# Side-chain swaps in a minibinder against an AbiEii/AbiGii toxin family protein

The target is a nucleotidyl transferase of the AbiEii/AbiGii toxin family from Ignavibacteria.

Target sequence: MKVYSIETAIAEKFEAIVSLQLQTSRMKDFYDILFFAEHYNFKKESLVQAITTTFNHRSTDLALSKTIFEDQFKKNDRFQNLWKAFLDRNKLENNRTFSEIVLQIQLFIQPVLDSKTKNNWNPDKWEWE

Starting binder: MNEEQKKELEELLKEAEEMLQELKERASPKYAKIIEYKEDDLHDLKKRFHSIDSSTHWDEYDVFRLRFDMENFLDELKFVYGEQ

Co-folded model of the target and the binder:
Amino acid sequence: MKVYSIETAIAEKFEAIVSLQLQTSRMKDFYDILFFAEHYNFKKESLVQAITTTFNHRSTDLALSKTIFEDQFKKNDRFQNLWKAFLDRNKLENNRTFSEIVLQIQLFIQPVLDSKTKNNWNPDKWEWE
Amino acid sequence: MNEEQKKELEELLKEAEEMLQELKERASPKYAKIIEYKEDDLHDLKKRFHSIDSSTHWDEYDVFRLRFDMENFLDELKFVYGEQ
């Protein structure tokens, strides 16, 4: 029996974002990744393994992940409008633009993709250490 | 969950099932991948609903989170339906 983990949840949501690219309307996936990154500690290698396994299972090229961190994606007006609507509809604080939340996701995910270090995620400092 | 919460969530799932089925029948092939992810989401929502519904002990946060996810699933589905 496969145990569902928070790392797997993050990996699946990230994979859906990467796979759907500009067609995505799944603003809740961005919200959920940030929620997990804000509230939990992580080992880099566990998250690497979850992401690698998920992308392999879905046959999604991990190299495509770089596009969601580029200006065409994070400064896209459709996404900003969808993000604002998502926050308003759910009565969530509208403190950050879509571009800002994508940057926060990048700071969380990019070091894991680069496999440059075996560090612990510190949600209070928003960094791998 | 109490009976009122259960009925409300059942109605959300029914609406979601009907709308996803209609989308699958009418959408152009370019939406196939989007629909695939929606089918996976709906399957997960149903599993979570049955898990809470069959439990003798449940906590209000689990019901709140499930409702949050169901409502947003439905909103996203309506958005996709309007775009296609």
């Amino acid at each position: 029996m496969k145990v569902y983990s928070i790392e797997t949840a993050i990996a699946e949501k990230f994979e859906a974002i990467v796979s759907l690219q500009l067609q995505t309307s799944r603003m809740k996936d961005f919200y959920d990744i940030l929620f997990f990154a804000e509230h939990y500690n992580f080992k880099k290698e566990s998250l690497v393994q979850a992401i690698t396994t998920t992308f392999n299972h879905r046959s999604t090229d991990l190299a495509l992940s770089k596009t969601i961190f580029e200006d065409q994606f994070k400064k896209n007006d459709r996404f900003q409008n969808l993000w604002k609507a998502f926050l308003d509809r759910n009565k969530l604080e509208n403190n950050r633009t879509f571009s800002e939340i994508v940057l926060q996701i990048q700071l969380f995910i990019q070091p894991v993709l680069d496999s440059k270090t075996k560090n612990n995620w510190n949600p209070d400092k928003w960094e791998w250490e | 969950m109490n009976e009122e919460q259960k009925k409300e969530l059942e109605e959300l799932l029914k609406e979601a099932e009907e709308m996803l089925q209609e989308l699958k029948e009418r959408a152009s092939p370019k939406y196939a991948k989007i629909i695939e992810y929606k089918e996976d989401d709906l399957h997960d929502l149903k599993k979570r609903f049955h898990s809470i519904d069959s439990s003798t002990h449940w906590d209000e946060y689990d019901v709140f989170r499930l409702r949050f996810d169901m409502e947003n699933f439905l909103d996203e589905l309506k958005f996709v339906y309007g775009e296609q």

All structures and outcomes here are computed predictions, not experimental measurements.

## Facing the target's L20 to F35 stretch

Round 1 is Y61F, in the binder's helix 3, where the tyrosine only grazes target F35. The predicted outcome for engagement of the target is essentially no change. F61 makes no lasting contact, so the hydroxyl seems to matter little. The starting binder remains the best design so far.

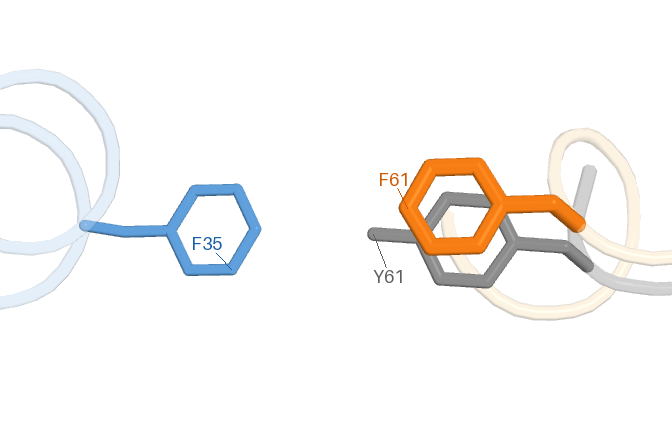
Y61F beside target F35, with the old side chain in gray, the new one in orange and target residues in blue. The close-ups each come from a single predicted structure, whose polar contacts are dashed; a bond that most other predictions lack is treated as absent in the text.

Round 2 is I34Q+R65E. Binder I34, in helix 2, brushes target L20 and Q23, while R65, in helix 3, forms a salt bridge with target D32 close to the like-charged K28. Within the binder, this pair sharply decreases predicted affinity and is dropped. The complex cannot be modelled reliably. A glutamate facing D32 would turn attraction into repulsion, but the two swaps cannot be judged separately.

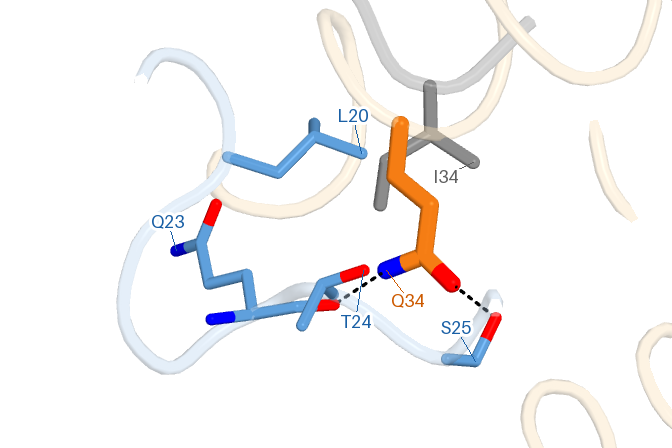
I34Q with target L20, Q23, T24 and S25.

Round 3 is R65F, which changes only the arginine paired with target D32. It likely disfavors complex formation, and strongly, so R65 stays. No dependable binding arrangement emerges. An aromatic ring cannot supply the positive charge, suggesting that the bridge is worth more than any repulsion from target K28 costs.

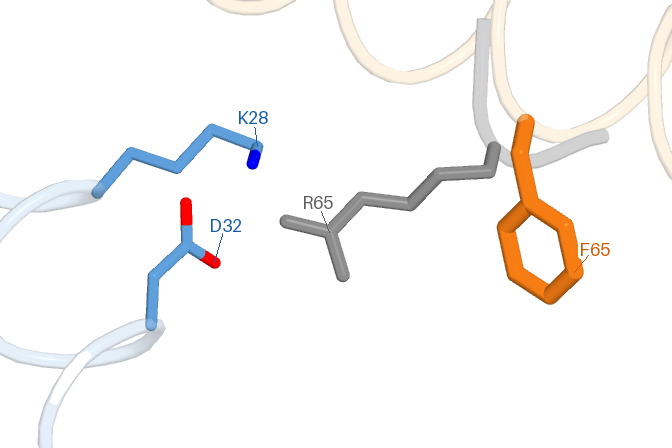
R65F with target K28 and D32.

Round 4 is E76G, at a helix 3 glutamate lying lightly against target S25, R26, M27 and K28. Looking at E76G, the predicted binding verdict is very unfavorable, and it is discarded. The binder's placement becomes uncertain. Glycine removes an acid from a positively charged neighborhood and tends to destabilize helices, and either effect could contribute.

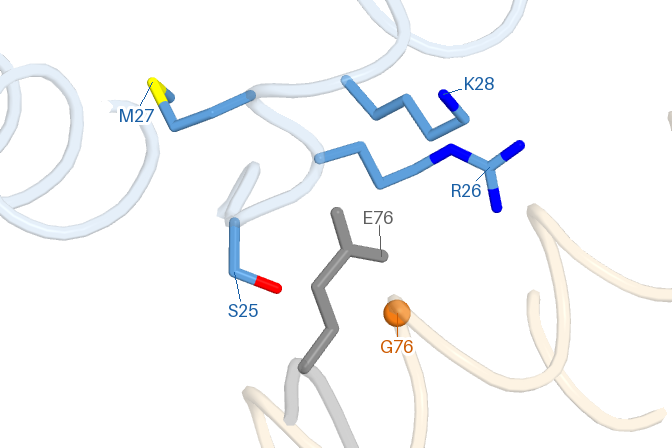
E76G with target S25, R26, M27 and K28.

Round 5 is I34M+Q84M. Binder I34 sits at the edge of target L20 and Q23, and the terminal Q84 has no regular partner. In the event of these swaps, affinity will probably stay put, so neither is kept. M34 skims the same residues and M84 stays free. Elsewhere, binder K38 gains a hydrogen bond to target S25 and E76 settles against S25 and R26, while F68 loses packing on K28 and Y31. These shifts may cancel out.

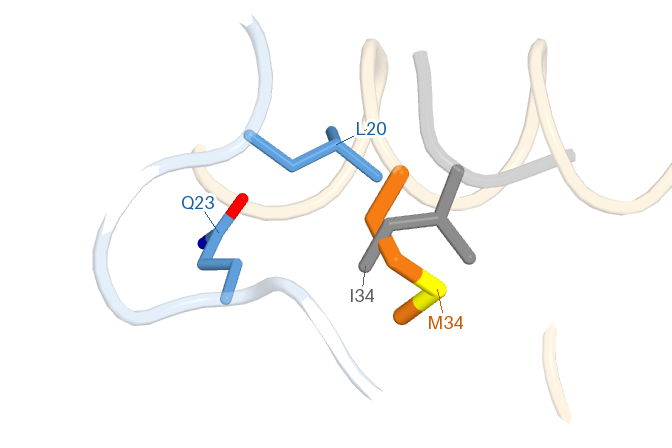
I34M with target L20 and Q23.

## Around the target's R26 loop

Round 6 is A32K+K38N, both in helix 2. Binder A32 has no persistent contact, and K38 sits near target R26, positive beside positive. The predicted outcome for target engagement is an improvement, making this the best design so far.

K32 still has no partner, but N38 hydrogen-bonds to R26. Binder I34 now packs on target L20, and E76 rests on R26 and bonds to the M27 backbone, although binder F68 loses target F86 and binder F79 loses target R78. Relief of charge repulsion is a plausible explanation, but neither swap is tested alone.

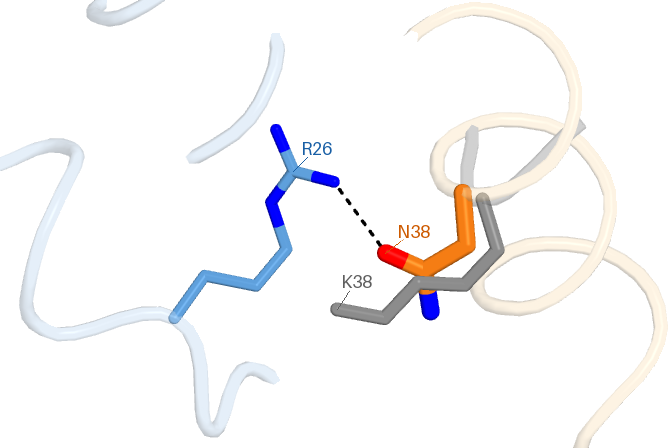
K38N with target R26.

Round 7 is R65Y+E76D. Binder R65 pairs with target D32. E76 now lies against target R26, hydrogen-bonds to the backbone of M27 and K28, and forms a salt bridge with R89. Within the binder, these changes decrease predicted affinity and are set aside.

Y65 finds no stable partner, and D76 retains only the R89 bridge, probably because aspartate is too short to reach the loop. Binder N72 also loses its packing on target F86 and its hydrogen bond to R89. Either swap could be responsible, and the contacts do not explain why the loss is milder than with R65F.

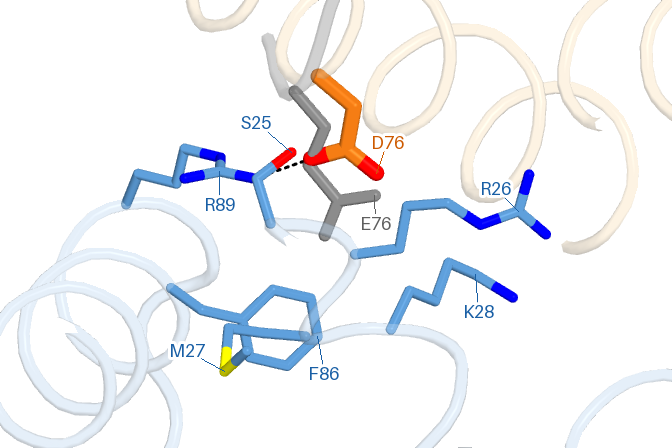
E76D with target S25, R26, M27, K28, F86 and R89.

## The target's K28, Y31 and N90 patch

Round 8 is F68I, at a helix 3 phenylalanine nestled against target K28, Y31 and N90. The swap likely disfavors complex formation by a wide margin and is not kept. No trustworthy pose results. Isoleucine is hydrophobic too, but its shorter, branched shape probably cannot cover the same surface as a flat ring.

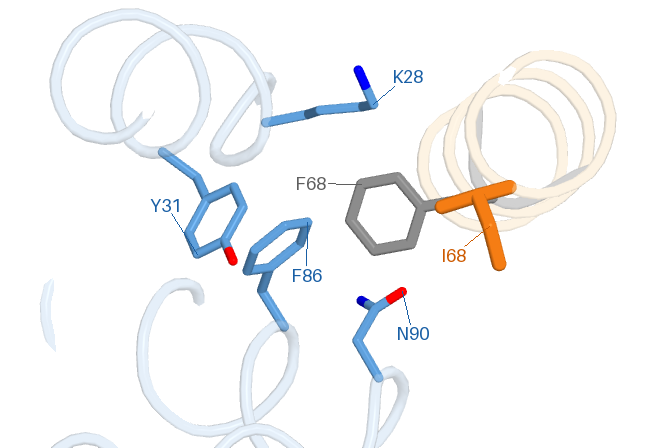
F68I with target K28, Y31, F86 and N90.

Round 9 is F68Y, adding a hydroxyl to the ring that touches target K28, Y31 and N90. The predicted binding verdict is strongly unfavorable, so F68 stays. Y68 holds on to K28 alone, and binder N72 loses its contacts with target F86 and R89. Aromaticity is apparently not enough, and the site may have no room for a polar tip.

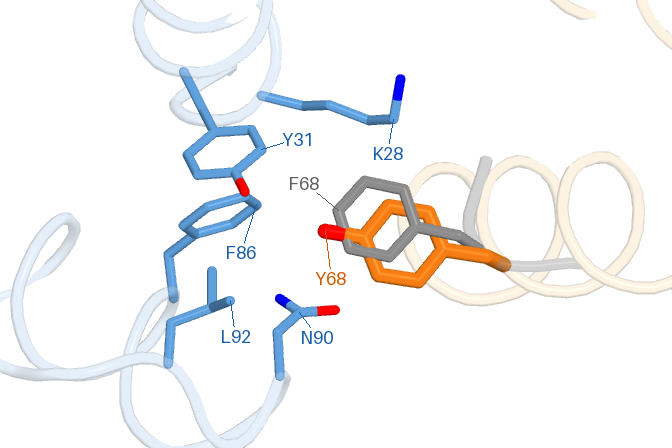
F68Y with target K28, Y31, F86, N90 and L92.

Round 10 is F68M+E76R. It replaces both the binder's ring on the K28 patch and the acid linking the target's R26 loop to R89. With these swaps, affinity will probably fall steeply, and the pair is dropped. The prediction settles on no convincing complex. Arginine would put positive charge among target R26, K28 and R89, but its effect cannot be separated from the loss of the ring.

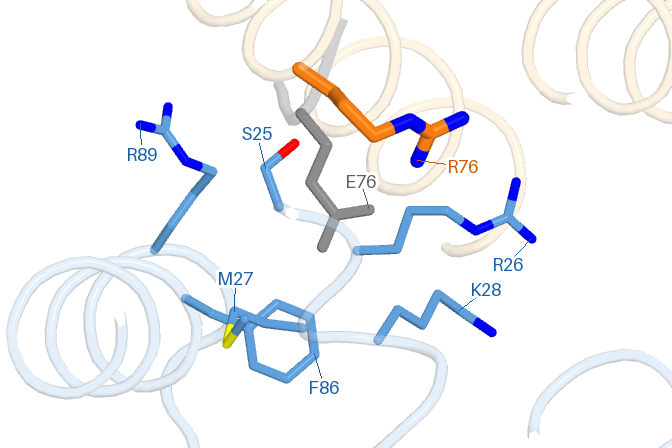
E76R with target S25, R26, M27, K28, F86 and R89.

Round 11 is F68M alone, again removing the ring from target K28, Y31 and N90. The predicted outcome for engagement is a large loss, and the round 6 design stands. M68 reaches only N90, and binder R65 loses its bridge to target D32, though F79 regains target R78. Methionine is thus enough to cause a large drop without E76R. Together, the variants at 68 suggest a site closely fitted to phenylalanine.

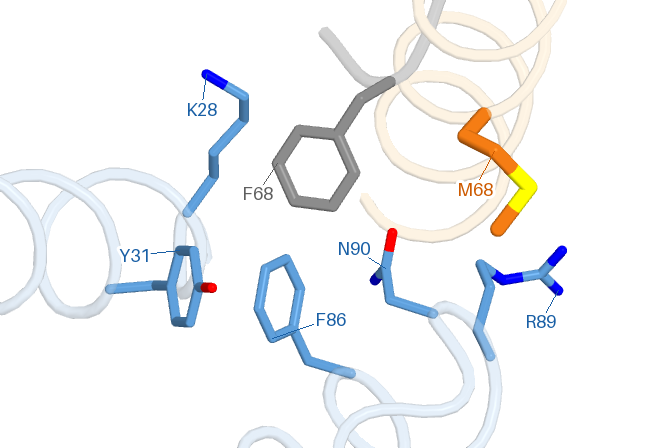
F68M with target K28, Y31, F86, R89 and N90.

## Along helix 2 and the end of helix 3

Round 12 is N38E, at the binder asparagine that hydrogen-bonds to target R26. Within the binder, this change increases predicted affinity, giving a new best design so far.

E38 forms a salt bridge with R26. Binder I34 also packs on R26, and E76 trades its bond to the M27 backbone for packing and a hydrogen bond at target S25. Binder N72 loses F86 and R89, as in rounds 7 and 9, so that loss need not be damaging. The progression from lysine through asparagine to glutamate fits a preference for negative charge opposite R26.

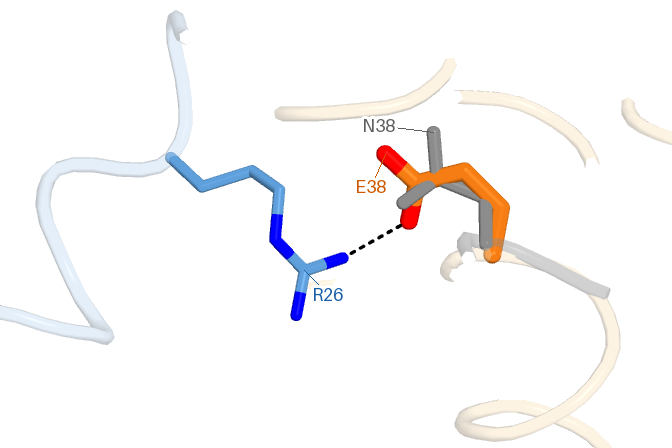
N38E with target R26.

Round 13 is K33R+N72S. Binder K33, in helix 2, hydrogen-bonds to target S19, including its backbone, and leans on L20. N72, in helix 3, packs on target K28 and hydrogen-bonds to N90. The pair likely disfavors complex formation and is not carried forward.

S72 preserves both interactions. R33 keeps S19 and L20 and adds a salt bridge to target E15 and a hydrogen bond to T60, but it approaches the positive R58. Binder D41 also nears target D29, and E76 loses its packing on S25. The new repulsions may outweigh the gains, though neither swap can be singled out.

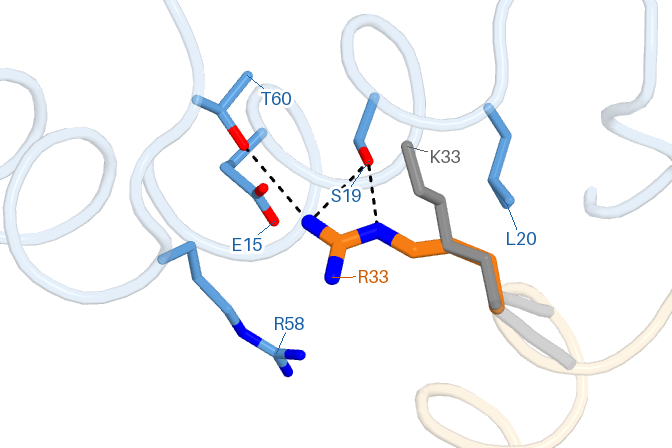
K33R with target E15, S19, L20, R58 and T60.

Round 14 is K47R, at a helix 2 lysine with no consistent target contact. Looking at K47R, the predicted binding verdict is neutral, and lysine is retained. R47 just reaches target Y4, probably too glancing a touch to matter.

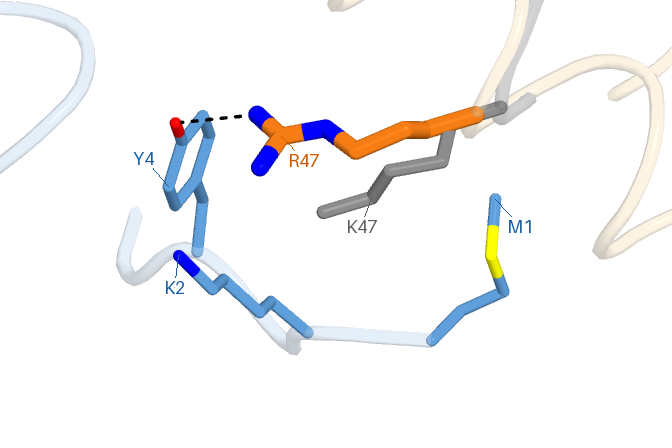
K47R with target M1, K2 and Y4.

Round 15 is F79I, near the end of helix 3, where the binder's ring rests on target S25 and L82. In the event of F79I, affinity will probably increase, and this becomes the best design so far. I79 keeps L82 and gives up S25. A compact aliphatic side chain may fit the leucine better, but the contacts alone do not explain the gain.

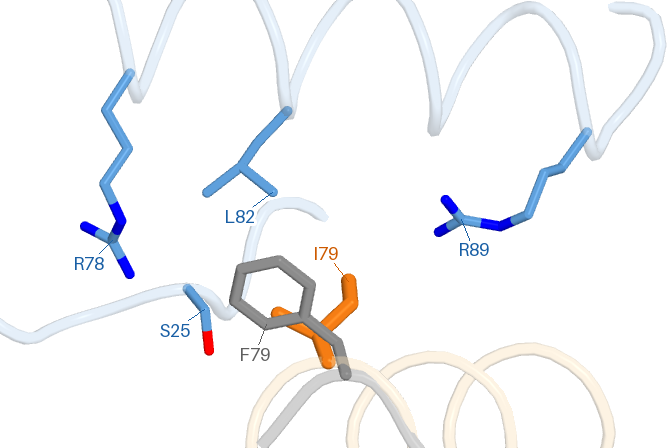
F79I with target S25, R78, L82 and R89.

Round 16 is H50D, at a helix 2 histidine that has no lasting partner on the target. The predicted outcome for engagement is no appreciable change, so the swap is left out. D50 is likewise unengaged, which probably explains why its charge makes little difference.

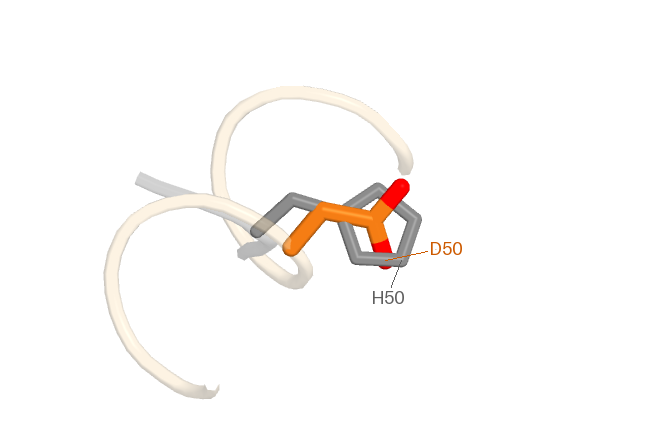
H50D, with no target residue close enough to be drawn.

## What this target wants from a binder

The best design overall comes from round 15 and carries A32K+K38E+F79I. Its interface is confidently modelled, and it is predicted to bind far better than the starting binder.

Final binder: MNEEQKKELEELLKEAEEMLQELKERASPKYKKIIEYEEDDLHDLKKRFHSIDSSTHWDEYDVFRLRFDMENFLDELKIVYGEQ

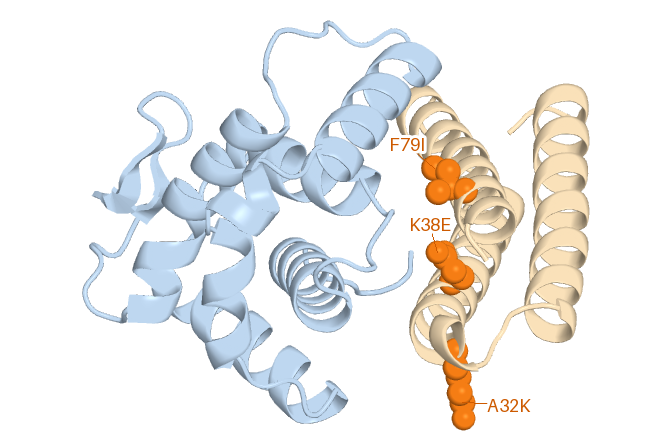
The whole final complex, with the target in pale blue, the binder in pale orange and side chains that differ from the start as orange spheres.

The predictions favor a binder whose acids meet the target's many positive charges. Binder E38 and D41 pair with target R26, D40 with R58, D69 with K28, D75 with R89 and E83 with R78. Of these positions, only 38 is varied. The main opposite pairing is binder R65 with target D32, and every design without that arginine fares worse.

On helix 3, the predictions favor phenylalanine at 68 against target K28, Y31 and N90, a full-length glutamate at 76 against S25 and R26, and isoleucine over phenylalanine at 79 against L82. Binder N72 adds a hydrogen bond to target N90. On helix 2, K33 and the unvaried Y37 hydrogen-bond to target S19 and join I34 around L20, with Y37 also reaching E15, A16 and R58.

The predictions argue against isoleucine, tyrosine or methionine at binder position 68, glycine at 76, losing the positive charge at 65, and placing like charges face to face. The swaps tried at the peripheral positions 47, 50, 61 and 84 offer no predicted gain.